# Side-chain changes in a minibinder against acylphosphatase

The target is acylphosphatase from *Anaeramoeba flamelloides*.

Target sequence: MTESVTKYFRAIGDVQGVFFRKTICLAAKFKGLVGGASNLSNGQVEFILTGKEDTISQLIKSIEKTKPLNNFGAEVIDVLEVKKGRDLESHQMTTLNVTSFSMLHTYI

Starting binder sequence: PPVPLSDEELKEFFADADDDDFRPSPGARSTPAARRRRARARRLFRRGGPAAQRRFIRWVLRNLLGVEQ

Predicted complex (target, then binder):
């Protein structure tokens, strides 16, 4: 079994209200990743991915180059890797170990 | 046109789709263009029902993930 890693990201762009969090959840599901996403008050989205490091890296590259990200016009200007402990609580990490993103994308 | 999700998986994935998916965080600033884009997205998704769900999935799989039929 390959060890899973957890990485934290911040998406900057037109990413709120255009199904961006759903796009991340769909991509994670298809790549065998567990993850979640939350809107931030500054208009950015923080999202978390857990799984194989190479898979996470490839998804981030695709997010950065694909414009628009979905058929509703979500568009990322930049994706930054961030450190744990900013906008996510420990119990949110426990929720991310389940297969559903629904509770996470409502996190404030 | 098929999507690689069962009807049950589709129902589960979109079970929590609601106004929150089209609402920015409280306090976030928006340009007029961003507000119009959100309103259009909400309208298209709600009017399209299951077809809009499948269209979203097919679009993302093809264009973001590189998955072809």
């Amino acid at each position: 079994m390959t060890e899973s890693v957890t990485k934290y990201f911040r998406a900057i762009g037109d990413v709120q209200g255009v199904f961006f969090r759903k796009t991340i959840c769909l991509a994670a599901k298809f790549k065998g990743l567990v993850g979640g996403a939350s809107n931030l008050s500054n208009g950015q989205v923080e999202f978390i991915l857990t799984g194989k490091e190479d898979t996470i890296s490839q998804l981030i590259k695709s997010i950065e180059k694909t414009k628009p990200l979905n058929n509703f016009g979500a568009e990322v200007i930049d994706v930054l890797e961030v450190k744990k402990g900013r906008d996510l609580e420990s119990h949110q990490m426990t929720t991310l170990n389940v297969t559903s993103f629904s509770m996470l994308h409502t996190y404030i | 046109p098929p999507v690689p999700l069962s009807d049950e998986e589709l129902k589960e994935f979109f079970a929590d789709a609601d106004d929150d998916d089209f609402r920015p965080s409280p306090g976030a600033r928006s340009t007029p263009a961003a507000r119009r884009r959100r309103a259009r997205a909400r309208r298209l998704f709600r009017r399209g029902g299951p077809a809009a769900q499948r269209r979203f999935i097919r679009w993302v799989l093809r264009n973001l993930l590189g998955v072809e039929q």

All structures and outcomes here are model predictions, untested by experiment.

## The aromatic contacts

Trial 1 makes Phe22Tyr/Trp59Gln in the binder. Loop residue Phe22 rests on target Phe19, and Trp59, in helix 3, covers the target loop from Pro68 to Asn71. The variant is predicted to bind less strongly than the parent sequence. Tyr22 keeps its partner, but Gln59 reaches only target Asn70 and Asn71, suggesting that a small amide cannot replace the indole against nonpolar Pro68 and Leu69.

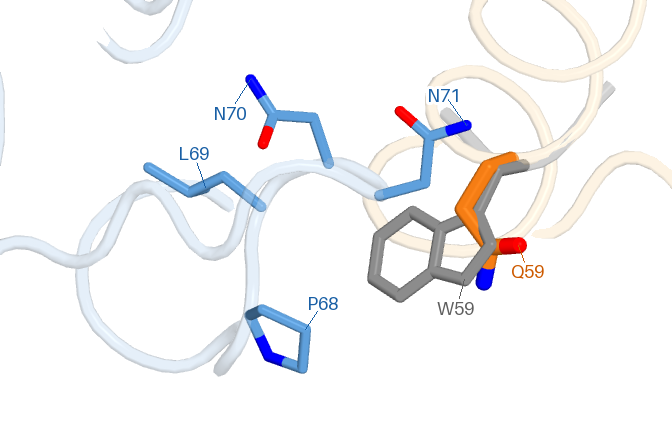
Trp59Gln beside target Pro68 to Asn71, with the old side chain gray, the new one orange and target residues blue. Dashes in these pictures mark polar contacts in a single prediction; a bond that most other predictions lack is treated as absent in the text.

Trial 2 makes Ile57Phe/Leu61Phe in helix 3, where the old residues touch target Leu26 and Phe30, respectively. The change hurts predicted binding. Both contacts persist and Phe61 adds target Leu26, but binder Pro4 and Leu5 leave Phe30. The larger rings may crowd this hydrophobic patch.

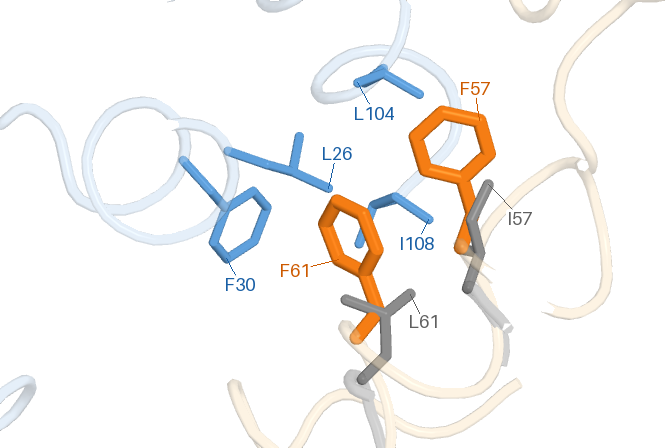
Ile57Phe/Leu61Phe near target Leu26 and Phe30.

Trial 3 makes Phe22Tyr/Phe45Asp. Both old rings meet target Phe19, and Phe45, in helix 2, also meets target Phe72. Against the parent sequence, the pair likely loses on modelled binding. Neither replacement reaches Phe19: Tyr22 grazes target Gly17, and Asp45 keeps only Phe72. A carboxylate probably suits this aromatic surface poorly.

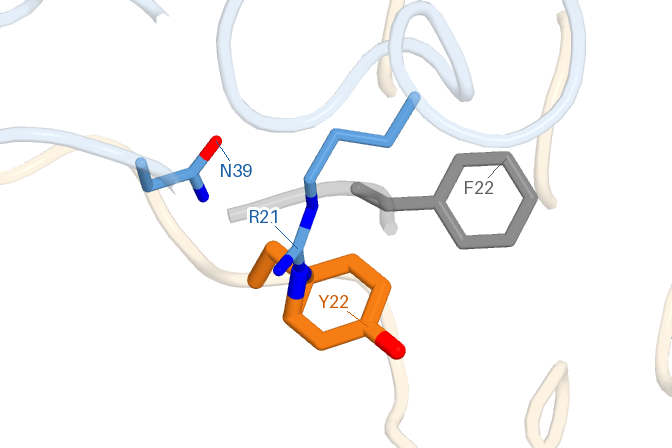
Phe22Tyr near target Arg21 and Asn39, with the old binder overlaid on the new pose.

## The binder loops and adjoining helices

Trial 4 makes Asp18Ser/Val67Ile, at loop positions without lasting target contacts. Per the model, binding rises relative to the parent sequence, and both changes are kept. Ser18 stays uninvolved, while Ile67 reaches target Phe30. Its extra carbon plausibly extends the hydrophobic cover, although the serine's contribution cannot be separated.

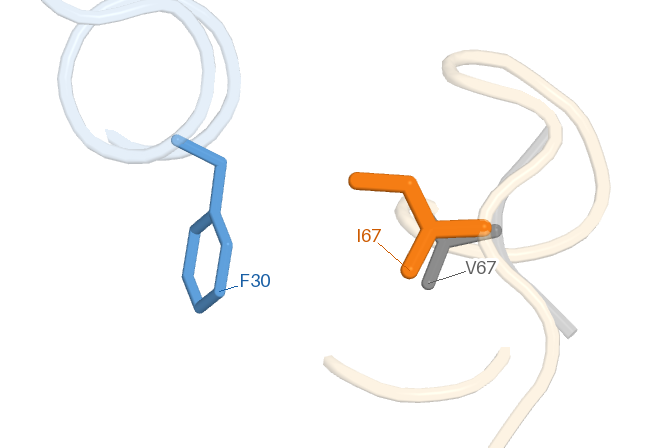
Val67Ile beside target Phe30.

Trial 5 makes the loop changes Leu5Ile/Pro24Leu. Leu5 lies against target Phe30, and Pro24 brushes target Gln16 and Asn39. In the model, this variant seems to bind less strongly than the parent sequence. Ile5 retains Phe30 and Leu24 settles on Gln16, but binder Pro4 loses Phe30. Altered branching or a less rigid loop could be responsible.

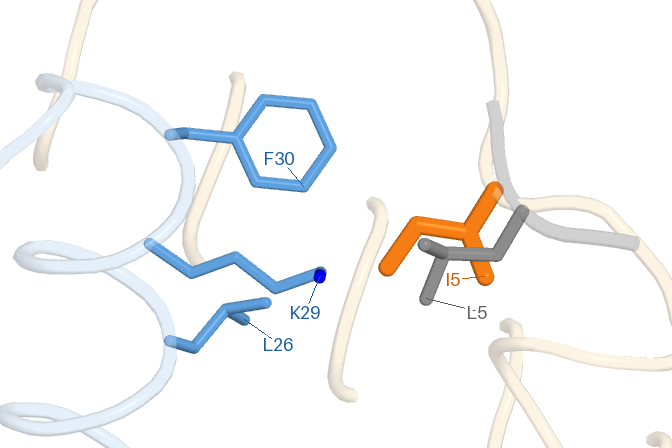
Leu5Ile near target Leu26, Lys29 and Phe30.

Trial 6 makes Asp21Gly/Ile67Pro, also in loops. Asp21 touches target Phe19 and forms a salt bridge with target Lys22; Ile67 meets target Phe30. The change is expected to hurt binding. Gly21 makes backbone hydrogen bonds with target Val18 and Phe19, but these apparently do not repay the lost salt bridge and Pro67's separation from Phe30.

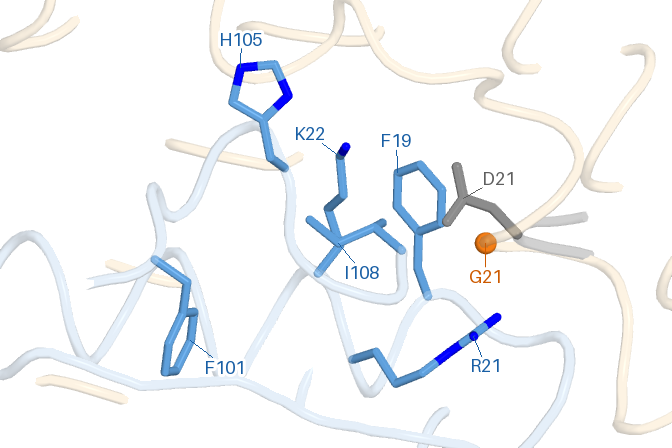
Asp21Gly near target Phe19, Arg21 and Lys22.

Trial 7, Phe22Tyr/Phe45Tyr, adds hydroxyls to binder rings that contact target Phe19 and, for Phe45, target Phe72. It likely loses to the parent sequence on computed binding. Tyr45 keeps only Phe19, and Tyr22 merely skims target Gly17. Together with trial 3, this suggests that polar groups fit poorly here, though both trials share Phe22Tyr.

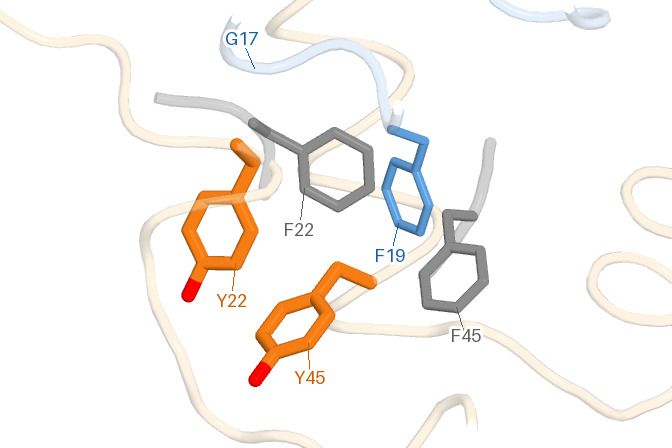
Phe22Tyr/Phe45Tyr near target Gly17 and Phe19, with the old binder overlaid on the new pose.

Trial 8 makes Phe13Trp/Arg38Glu. Phe13, in helix 1, sits on target Lys22, Cys25 and Leu26; Arg38, in helix 2, sits on target Gly17. Predicted binding falls far below that of the parent sequence. Both replacements keep those partners, while binder Pro4 and Val60 lose target Phe30 and Asn70, respectively. Added bulk or reversed charge may matter, but the contacts hardly explain so large a drop.

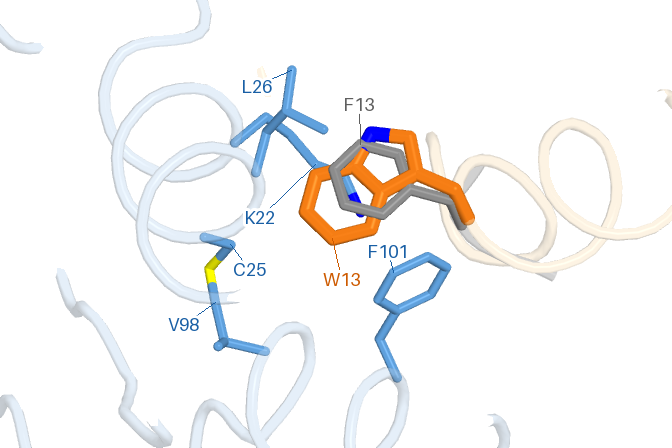
Phe13Trp near target Lys22, Cys25 and Leu26.

Trial 9 makes Pro26Ala/Arg37His. Loop residue Pro26 has no stable partner, whereas Arg37, in helix 2, touches target Val18 and forms a salt bridge with target Asp14. The variant is modelled to bind less strongly than the parent sequence. Ala26 grazes target Ser41, and His37 only brushes target Val18, Phe72 and Gly73. Histidine, shorter and mostly uncharged, gives up the bridge, a likely cost.

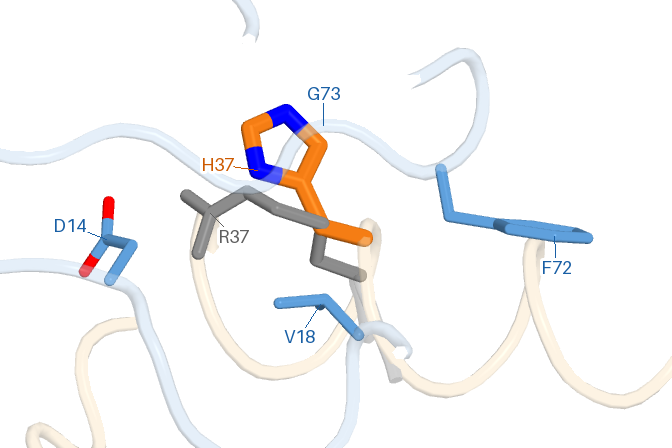
Arg37His near target Asp14, Val18, Phe72 and Gly73.

Trial 10 makes Phe13Tyr/Pro24Val, replacing the ring on target Lys22, Cys25 and Leu26 and the proline near target Gln16 and Asn39. The change hurts computed binding. Val24 contacts Gln16, and Tyr13 hydrogen-bonds to the Lys22 backbone but leaves Cys25 and Leu26. The lost nonpolar packing may outweigh the polar gain.

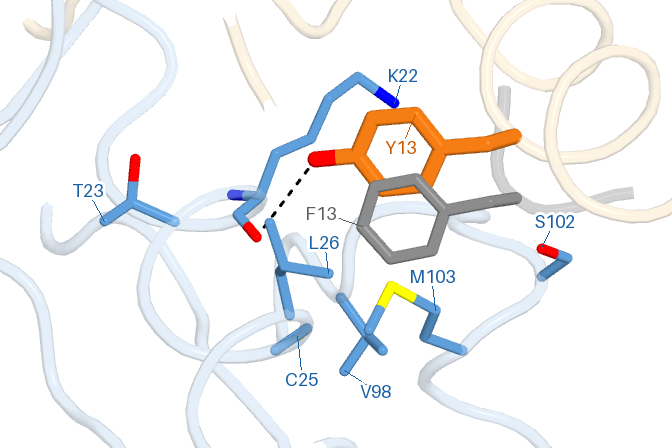
Phe13Tyr near target Lys22, Thr23, Cys25 and Leu26.

Trial 11 makes the loop changes Leu5Met/Ala17Val. Leu5 contacts target Phe30, and Ala17 scarcely reaches target Phe19 and Lys22. Against the parent sequence, the pair likely wins on predicted binding, and it is carried forward. Met5 spans target Lys29 and Phe30, Val17 rests on Phe19, and binder Asp21 switches its salt bridge from target Lys22 to Arg21. Either replacement may help by filling space beside an aromatic ring.

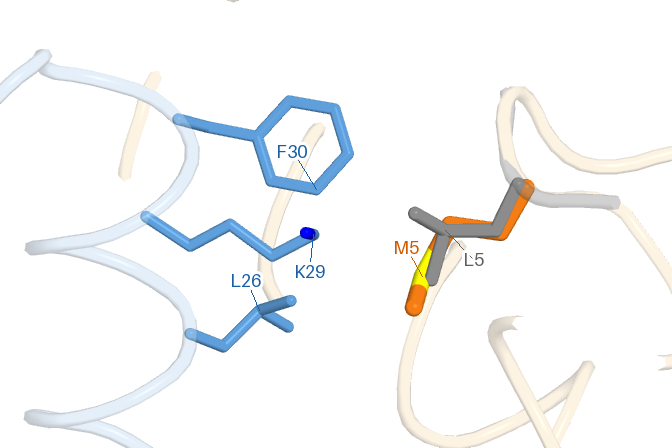
Leu5Met near target Leu26, Lys29 and Phe30.

## Helices 2 and 3 and the polar rim

Trial 12 makes Arg47Ser/Gln53Lys, in helices 2 and 3, where neither old residue steadily engages the target. Per the model, binding moves above that of the parent sequence, and both changes are retained. The new residues also lack target partners. A backbone hydrogen bond to target Ser41 passes from binder Gly27 to Ala28, but the contacts offer no clear explanation.

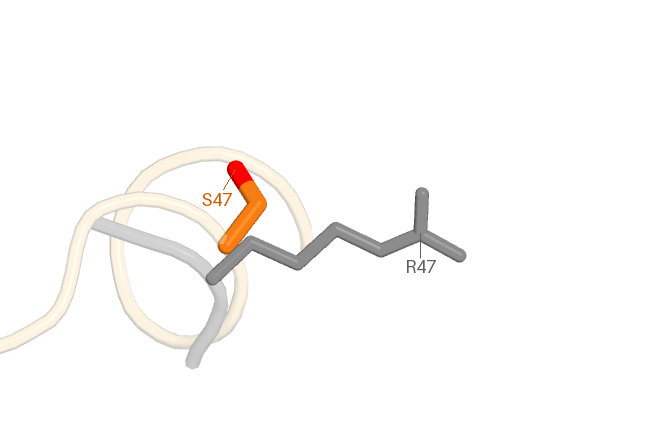
Arg47Ser, with no target residue near enough to draw.

Trial 13 makes Ser25His/Leu44Tyr. Loop residue Ser25 hydrogen-bonds through its backbone to target Gln16, and Leu44, in helix 2, touches target Phe72. The modelled variant seems to bind less strongly than the parent sequence. Both interactions survive, and His25 adds target Asn39, Leu40 and Ser41, while binder Asp21 leaves target Phe19. The bulkier residues may shift the loop, though the cause is unclear.

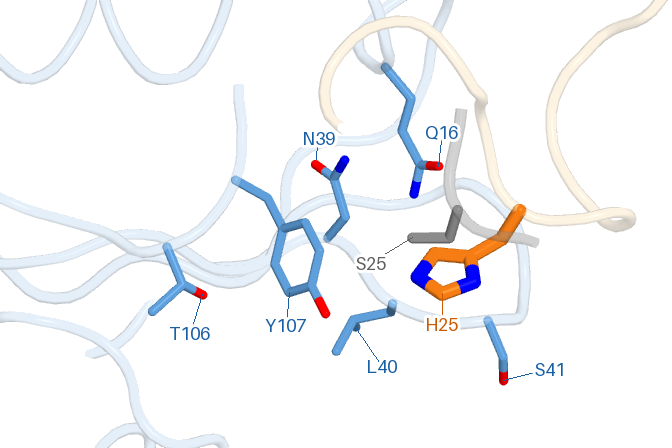
Ser25His near target Gln16, Asn39, Leu40 and Ser41.

Trial 14 makes Phe13Met/Ser25Ile. Phe13 covers target Lys22, Cys25 and Leu26, and Ser25 bonds to target Gln16. The change greatly hurts predicted binding. Met13 loses Cys25, Ile25 touches Gln16 without the hydrogen bond, and binder Phe45 leaves target Phe72. A flexible chain may cover the target helix less well than a ring, and a branched residue may distort the loop.

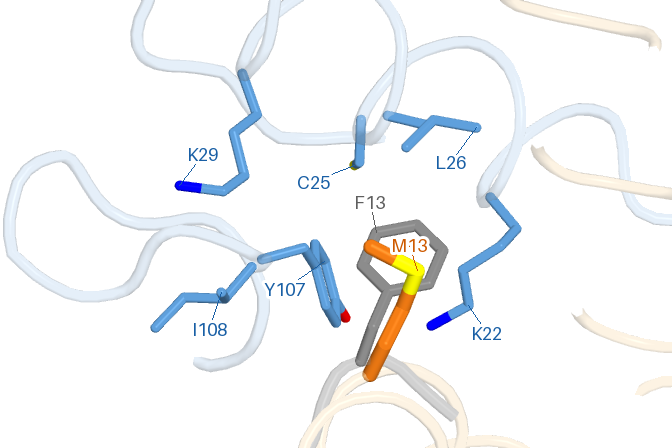
Phe13Met near target Lys22, Cys25, Leu26 and Lys29.

Trial 15 makes Ala41Asn/Phe56Arg. Ala41, in helix 2, meets target Phe72; Phe56, in helix 3, nests among target Phe19, Lys22, Thr23, Asn70 and Phe72. The pair likely loses heavily to the parent sequence on modelled binding. Asn41 adds a hydrogen bond to the Phe72 backbone, but Arg56 reaches only target Asn71 and Phe72. Its charge is probably unwelcome in a partly aromatic pocket bordered by lysine.

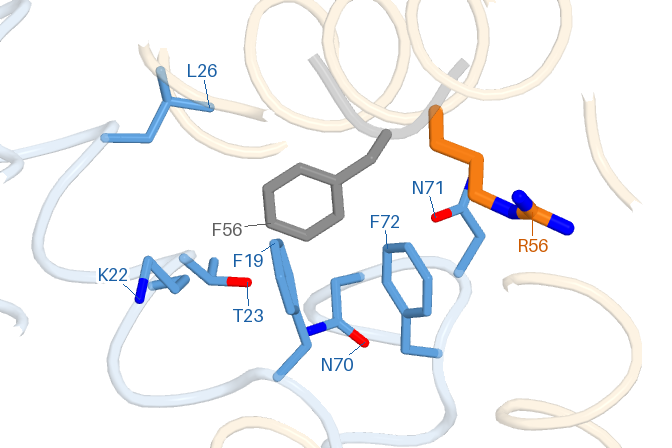
Phe56Arg near target Phe19, Lys22, Thr23 and Asn70 to Phe72.

Trial 16 makes Asp16Ser/Trp59Phe. Loop residue Asp16 forms a salt bridge with target Lys22, and Trp59 lies along target Pro68 to Asn71. Computed binding moves downward relative to the parent sequence. Ser16 hydrogen-bonds to Lys22, and Phe59 keeps the same neighbours. Losing the charge pair, shrinking the ring, or both could account for this.

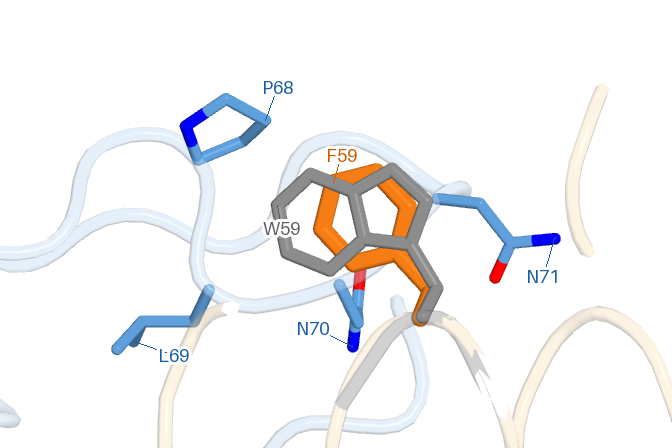
Trp59Phe beside target Pro68 to Asn71.

## The whole interface

The best design carries Leu5Met/Ala17Val/Asp18Ser/Arg47Ser/Gln53Lys/Val67Ile and is predicted to bind far better than the starting binder.

Final sequence: PPVPMSDEELKEFFADVSDDDFRPSPGARSTPAARRRRARARRLFRSGGPAAKRRFIRWVLRNLLGIEQ

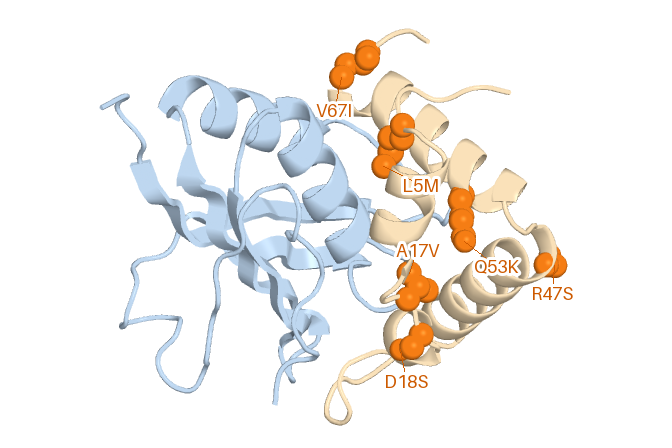
The final complex, with the target pale blue, the binder pale orange and changed side chains as orange spheres.

Because changes came in pairs, preferences at single positions are inferences. The predictions favor an aromatic core: binder Phe13 on the target helix, binder Phe22, Phe45 and Phe56 around target Phe19 and Phe72, and binder Trp59 along target Pro68 to Asn71. They favor aliphatic residues at binder positions 57 and 61, with modest nonpolar extensions nearby: Met5 and Ile67 toward target Phe30, and Val17 toward target Phe19.

At the rim, they favor aspartates at binder positions 16 and 21 facing target Lys22 and Arg21, arginine at 37 facing target Asp14, and a small serine at 25. They argue against putting polar or charged groups in the aromatic core, resizing its rings, crowding helix 3 with new ones, or giving up salt bridges.